Interviewer: The target is a bacterial HicB-related protein.

Target sequence: MDILNIGSHRAVVTYNSTTDMLRGEFLGLNGGADFYASDIPRLKAEGANSLAAFLDVCEENGIDP

Starting nanobody sequence: QWQLVESGGGLVQAGGSLRLSCTASGRTSSNYVDGWYRQTAGNEREWVAFIYGSGSIDYADSVKGRFTISRDNAKNTVYLQMNSLKPEDTAVYYCARLVSSFLFFPGYTYWGQGTPVTVSS

Computed backbone of the complex, before any changes:
């Protein structure tokens, strides 16, 4: 099980052989947030976008992240 | 409920072009990656191109410079423009949408039914 740091957050990285994609899933968020990419540099970029969107929606809806 | 419908496949001579389309029947607020895969008989499905929510694009080495993926968000449609086609591009092409989990919504992958492409020499 590999861990990826995205800002101050951590995500678990897994490989999906059906799609040939890497999957990241954040740890410790109030709800789910995962993201996909073909390689690690792209996965980091997708994770940053996912986290930003998650935090934005939480703020807009009064949800503790 | 998502459904993906491919179209645009067919028979074409080597050196020719085809444009595949993939239209999703619904919309989601969750982030997603759209992509094209292809499969020849007796082989595993292989990815061809991805377009990410950010607009970033990735191609398999075998198609770089010949294929172009694009997306029209207003039509909820993803395209694959295939130029300079070769007999080895012969396959059934599938579109896929990898929907991310977000808050309390689970993620999942949708596949189209496939559209055959035959490139004759």
């Amino acid at each position: 099980m590999d861990i990826l740091n995205i800002g101050s957050h951590r995500a678990v990285v897994t490989y999906n052989s059906t799609t040939d994609m890497l999957r990241g899933e954040f740890l410790g968020l109030n709800g789910g947030a995962d993201f996909y990419a073909s390689d690690i540099p792209r996965l980091k970029a997708e994770g940053a976008n996912s986290l930003a969107a998650f935090l934005d929606v939480c703020e807009e809806n009064g949800i503790d992240p | 409920q998502w459904q993906l419908v491919e179209s645009g496949g067919g028979l074409v001579q080597a050196g020719g072009s085809l444009r595949l389309s993939c239209t999703a029947s619904g919309r989601t607020s969750s982030n997603y990656v759209d992509g094209w895969y292809r499969q020849t008989a007796g082989n595993e499905r292989e990815w061809v191109a991805f377009i990410y929510g950010s607009g970033s694009i990735d191609y398999a080495d075998s198609v770089k410079g010949r294929f172009t993926i694009s997306r029209d968000n207003a039509k909820n449609t993803v395209y694959l423009q295939m130029n300079s086609l070769k007999p080895e591009d012969t396959a059934v092409y599938y579109c896929a949408r990898l929907v991310s989990s977000f808050l309390f919504f689970p993620g999942y992958t949708y596949w189209g039914q496939g559209t055959p492409v035959t490139v004759s020499s």

Designer: Every structure and binding outcome here is a computed prediction, not a measurement.

Interviewer: What does L98K+S101A+L103Y, all in the binder's CDR3, do?

Designer: It is predicted to destabilize the complex greatly. In the starting design, our baseline, Leu98 rests against target Thr19, Met21 and Tyr36, and Ser101 hydrogen-bonds with target Asp34. Leu103 pairs its backbone with target Gly32 and touches target Phe54 and Val57. The variant has no reliable pose. Burying a charge, removing a hydroxyl or adding bulk could each be responsible.

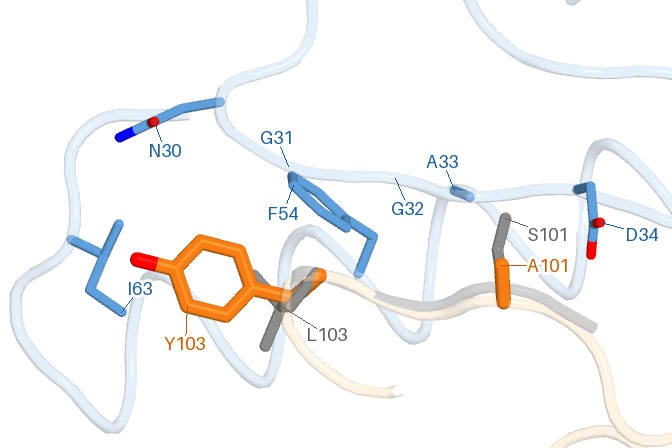
L103Y and S101A near target Gly32, Asp34 and Phe54, with old side chains gray, new ones orange and target residues blue. Dashes in these pictures mark polar contacts in a single prediction; only those that persist from model to model count as bonds in the text.

Interviewer: And Y52K+S100R+L103Y?

Designer: Predicted binding is again sharply reduced, and the nanobody cannot be placed with confidence. Baseline Tyr52, in CDR2, lies against target Ala37, Arg42 and Glu46 and hydrogen-bonds to target Ser38, while Ser100 bonds to the backbone of target Asp34. Lysine may replace that ring poorly, but both variants so far contain L103Y, so the cause stays open.

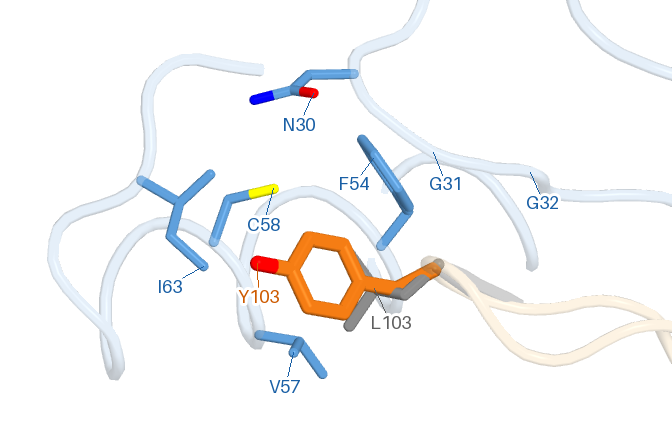
L103Y beside target Gly32, Phe54, Val57 and Ile63.

Interviewer: What about L103G alone?

Designer: It is a poorer predicted binder, with no dependable pose. Glycine could still offer a backbone hydrogen bond to target Gly32, but has nothing to cover target Phe54 and Val57. Lost hydrophobic contact or a looser loop probably explains it.

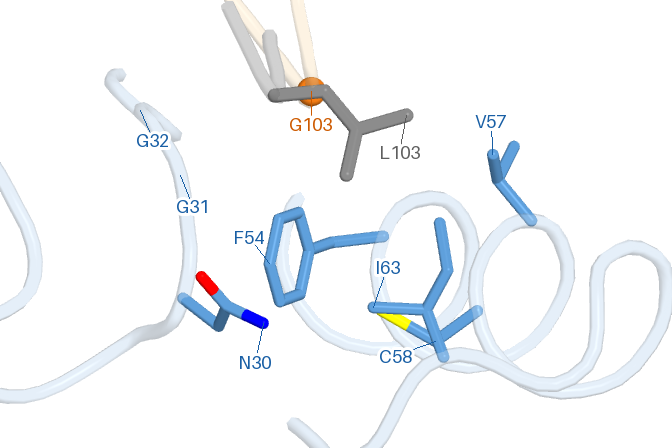
L103G with target Gly32, Phe54 and Val57.

Interviewer: How does F102I+L103G+F104G compare with the baseline?

Designer: Predicted binding is reduced, and the pose is uncertain. Besides Leu103, this CDR3 variant replaces Phe102, which touches target Ala53, Phe54 and Val57, and Phe104, which sits on target Gly31. L103G is already harmful alone, so we learn little about its companions.

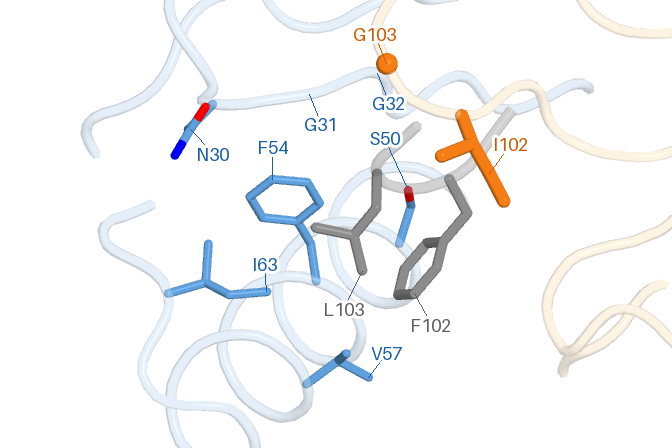
F102I and L103G laid onto the earlier design's pose, near target Gly32, Phe54 and Val57.

Interviewer: What happens with Y52H in CDR2?

Designer: It is predicted to destabilize the complex, so the starting design remains the baseline. No trustworthy pose emerges. Histidine is aromatic but smaller and more polar, and may neither fill the space along target Ala37, Arg42 and Glu46 nor reach target Ser38 as tyrosine does.

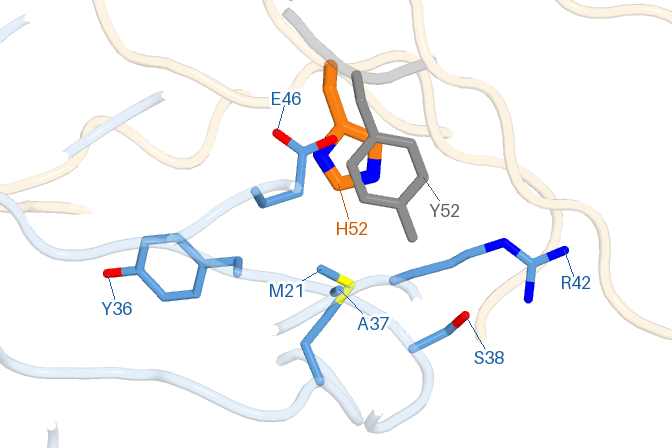
Y52H among target Ala37, Ser38, Arg42 and Glu46.

Interviewer: And N31R+L98I+F104G, spanning CDR1 and CDR3?

Designer: This is a far better predicted binder and becomes the baseline. Asn31 only grazes target Glu46, and Arg31 instead brushes target Asn49, Ser50 and Ala53. Ile98 keeps leucine's contacts with target Thr19 and Tyr36 but leaves Met21. Gly104 trades packing against target Gly31 for a backbone hydrogen bond to it. Glycine's flexibility may let the two chains pair more closely, though no single mutation can take the credit.

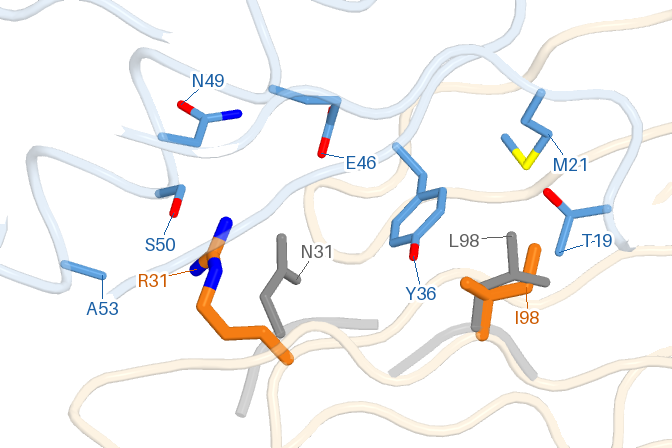
L98I and N31R with target Thr19, Met21, Tyr36, Glu46 and Asn49.

Interviewer: What does S29F do in CDR1?

Designer: Predicted binding is improved, and the mutation is carried forward. Neither serine nor phenylalanine makes a lasting target contact here. Elsewhere, binder Ser100 gains packing against target Asp34, and binder Phe102 loses target Ala53. These contacts don't explain the gain.

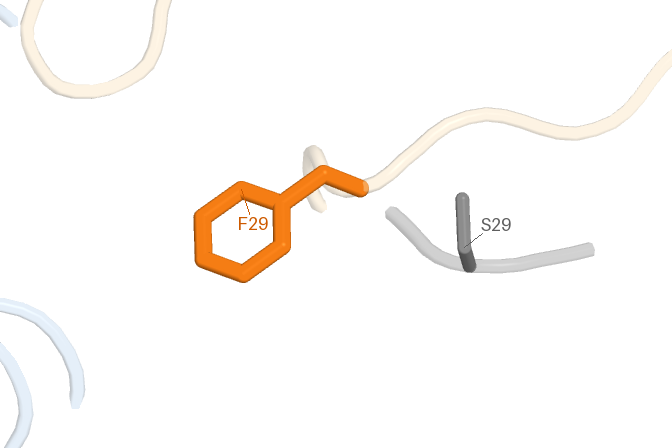
S29F, with no target residue close enough to draw.

Interviewer: And G53N in CDR2?

Designer: Predicted binding is essentially unchanged, so the baseline keeps Gly53. Its backbone hydrogen bond to target Glu46 gives way to glancing contacts between asparagine and target Glu46 and Asn49. Binder Phe102 swaps target Val57 for Ala53, and binder Ser100 loses its packing against target Asp34. The added amide seems to offer no net benefit.

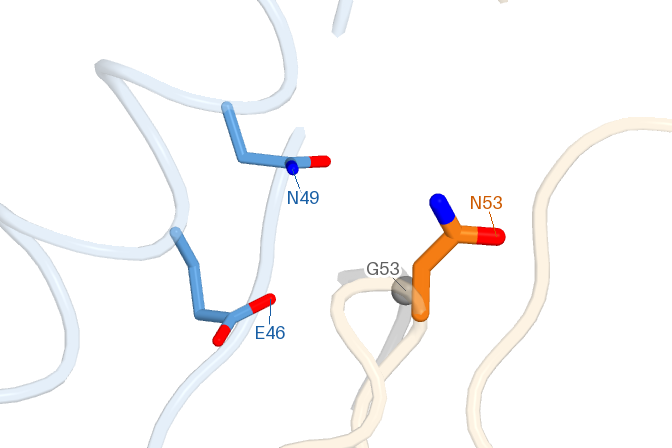
G53N beside target Glu46 and Asn49.

Interviewer: How does F102I fare on its own?

Designer: It is predicted to stabilize the complex and joins the baseline. Phe102 touches target Phe54 and Val57, whereas Ile102 touches only Phe54. In CDR2, Phe50 gains contact with target Ser38, and Ser56 gains a hydrogen bond to target Arg42. Binder Tyr52 and Ser54 lose hydrogen bonds to target Ser38 and Glu46, respectively, and binder Ser100 loses packing against target Asp34. A smaller hydrophobic side chain may seat the nanobody better, but the contact changes are mixed.

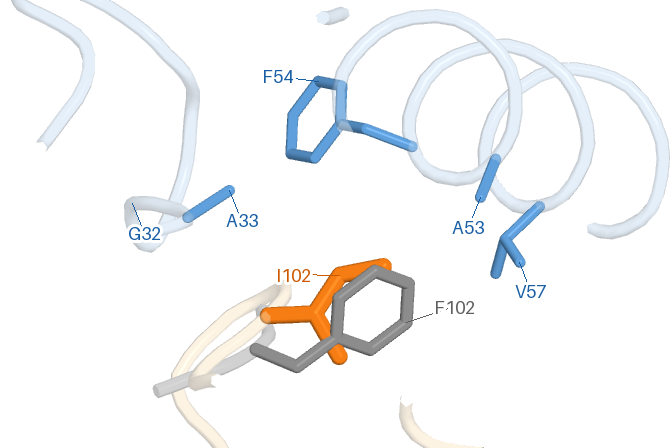
F102I near target Ala53, Phe54 and Val57.

Interviewer: What about R31L+Y52N+S100N, one mutation in each CDR?

Designer: That is a much poorer predicted binder. In the current baseline, Arg31 forms a salt bridge with target Glu46 and leans on target Asn49. Leu31 lies along target Asn49, Ser50 and Ala53 but cannot pair charges. Asn52 touches and hydrogen-bonds to target Glu46, giving up tyrosine's contacts with target Met21, Ala37, Ser38 and Arg42. Asn100 keeps the bond to target Asp34's backbone and adds packing. Binder Thr109 and Trp111 also leave target Thr19 and Thr18. The missing ring and salt bridge are plausible causes, inseparable here.

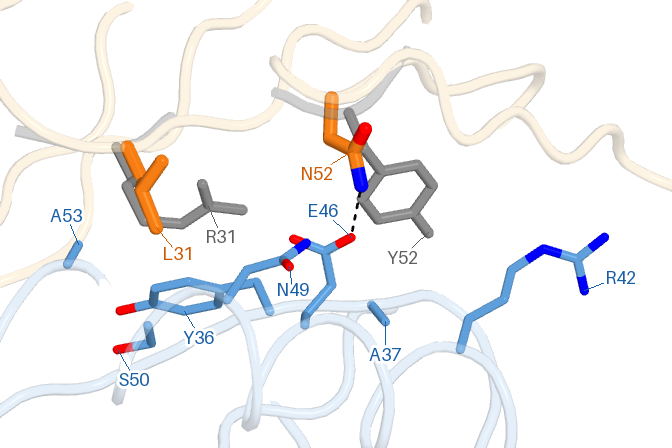
Y52N and R31L with target Ala37, Arg42, Glu46 and Asn49.

Interviewer: And R31N+I57T+F105Y?

Designer: Predicted binding is reduced. Asn31 loses the salt bridge and only skims target Asn49, Ser50 and Ala53. In CDR2, Thr57 preserves isoleucine's backbone hydrogen bond to target Arg42, and CDR3 position 105 has no persistent contact with either ring. That points toward position 31 without isolating it.

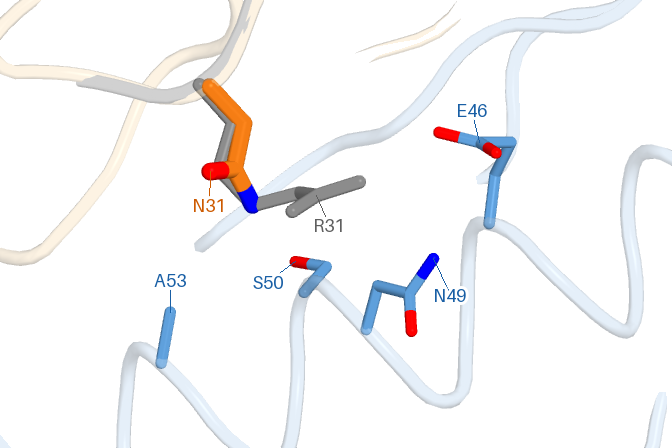
R31N near target Glu46, Asn49, Ser50 and Ala53.

Interviewer: What does D58L do in CDR2?

Designer: It is predicted to destabilize the complex severely, leaving no reliable pose. Asp58 hydrogen-bonds to target Ser38 and forms a salt bridge with target Arg42, although it also lies near the negative target Asp39. Leucine would remove that repulsion but can make neither polar interaction, and those apparently matter much more.

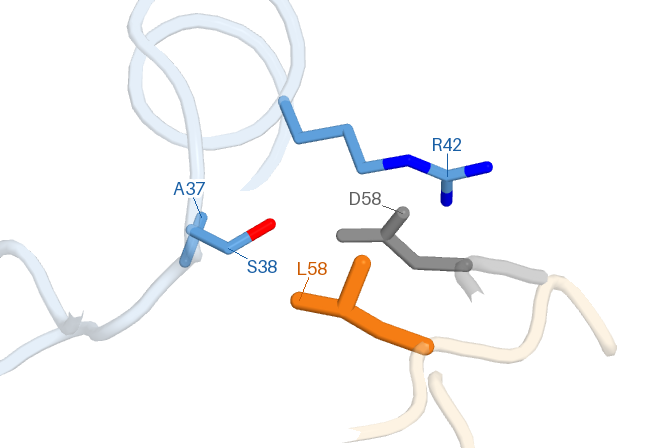
D58L beside target Ala37, Ser38 and Arg42.

Interviewer: What about R31N by itself?

Designer: It gives a poorer predicted binder. Asparagine makes only faint contact with target Asn49 and Ser50, and the salt bridge to target Glu46 disappears. CDR2 contacts shift too: Tyr52 and Ser54 gain hydrogen bonds to target Ser38 and Glu46, while Ser56 loses its bond to target Arg42. This isolates position 31 and suggests that arginine's reach and charge suit this target helix.

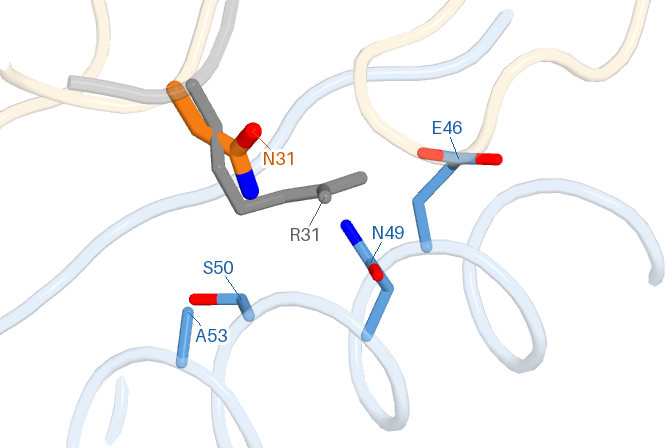
R31N with target Glu46, Asn49 and Ser50.

Interviewer: And R31N+I102F+T109V?

Designer: Predicted binding is reduced here too. Asn31 again lacks the salt bridge. In CDR3, Phe102 adds target Ala53 and Val57 to its Phe54 contact, and Val109 touches target Thr19 as threonine does. Framework Trp47 loses contact with target Asp20. The first two mutations each restore a residue less favored in a single comparison, so the effect of T109V is unclear.

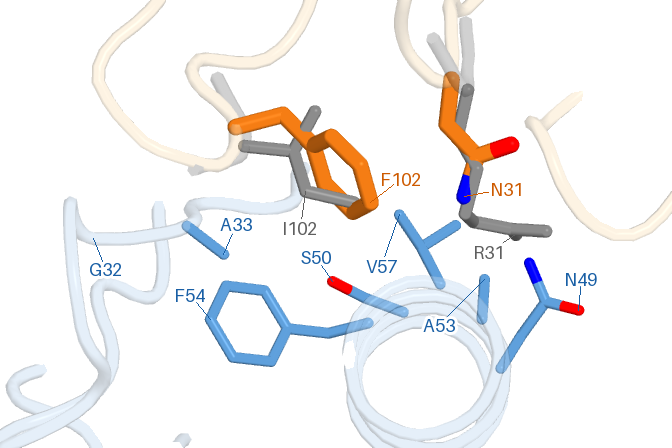
I102F and R31N with target Asn49, Ala53, Phe54 and Val57.

Interviewer: How does R31S fare?

Designer: It is predicted to destabilize the complex. Serine keeps no consistent target contact, giving up both Glu46 and Asn49, and binder Ser56 again loses its bond to target Arg42. As with asparagine, a short neutral side chain seems unable to replace arginine.

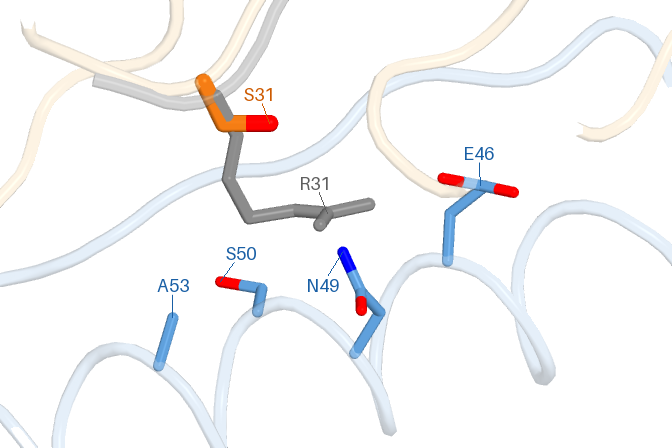
R31S near target Glu46, Asn49, Ser50 and Ala53.

Interviewer: And R31K+S54Q+S101M?

Designer: Predicted binding is greatly reduced, with no credible pose. Lysine retains the charge that Arg31 offers target Glu46, and baseline Ser54 in CDR2 only grazes target Glu46 and Asn49. Ser101, however, bonds to target Asp34 through both backbone and side chain. Bulky methionine lacks its hydroxyl and is a reasonable suspect, though the other mutations may contribute.

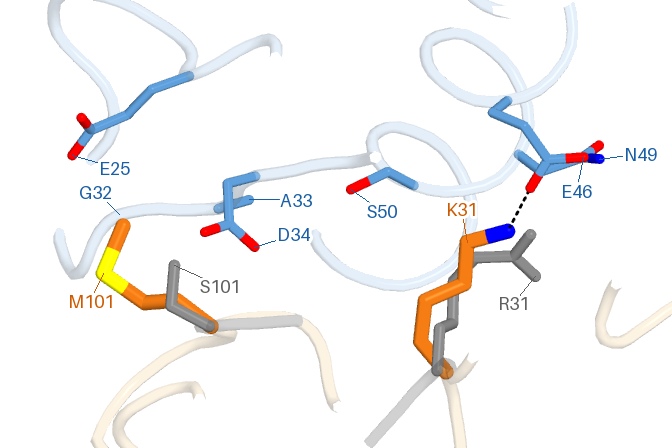
S101M and R31K with target Asp34, Glu46 and Asn49.

Interviewer: Which design comes out best overall?

Designer: The one carrying S29F+N31R+L98I+F102I+F104G. It is a far better predicted binder than the start, with a confidently modelled interface.

Final sequence: QWQLVESGGGLVQAGGSLRLSCTASGRTFSRYVDGWYRQTAGNEREWVAFIYGSGSIDYADSVKGRFTISRDNAKNTVYLQMNSLKPEDTAVYYCARIVSSILGFPGYTYWGQGTPVTVSS

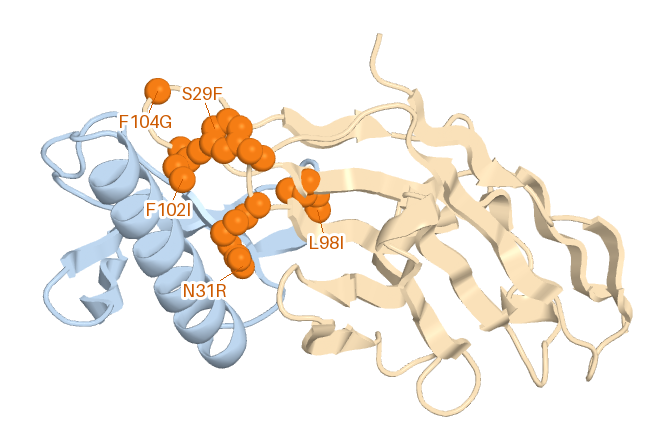
The whole final complex, with the target pale blue, the binder pale orange and side chains that differ from the start as orange spheres.

Interviewer: What does this target want from a binder?

Designer: The predictions favor complementary charges, with binder Arg31 facing target Glu46 and binder Asp58 facing target Arg42. They also favor tyrosine at binder position 52, where it spans target Met21, Ala37, Arg42 and Glu46 and bonds to the backbone of target Ser38.

In CDR3, the favored design pairs the backbones of Ser101, Leu103 and Gly104 with target Asp34, Gly32 and Gly31. Aliphatic side chains cover the neighboring hydrophobic patch, Ile102 meeting target Phe54 and Leu103 meeting target Phe54, Val57 and Ile63. Binder Ile98, Thr109 and framework Tyr37 gather around target Thr19. Binder Phe29 is favored too, for no evident structural reason.

Single mutations argue against short neutral residues at binder position 31, histidine at 52, leucine at 58 and glycine at 103. Replacing Ser101 or putting a charge at 98 looks risky, though that evidence comes only from combined mutations. Broader contact is not automatically favored: at 102, isoleucine touches less of the target than phenylalanine, yet gives the better predicted binder.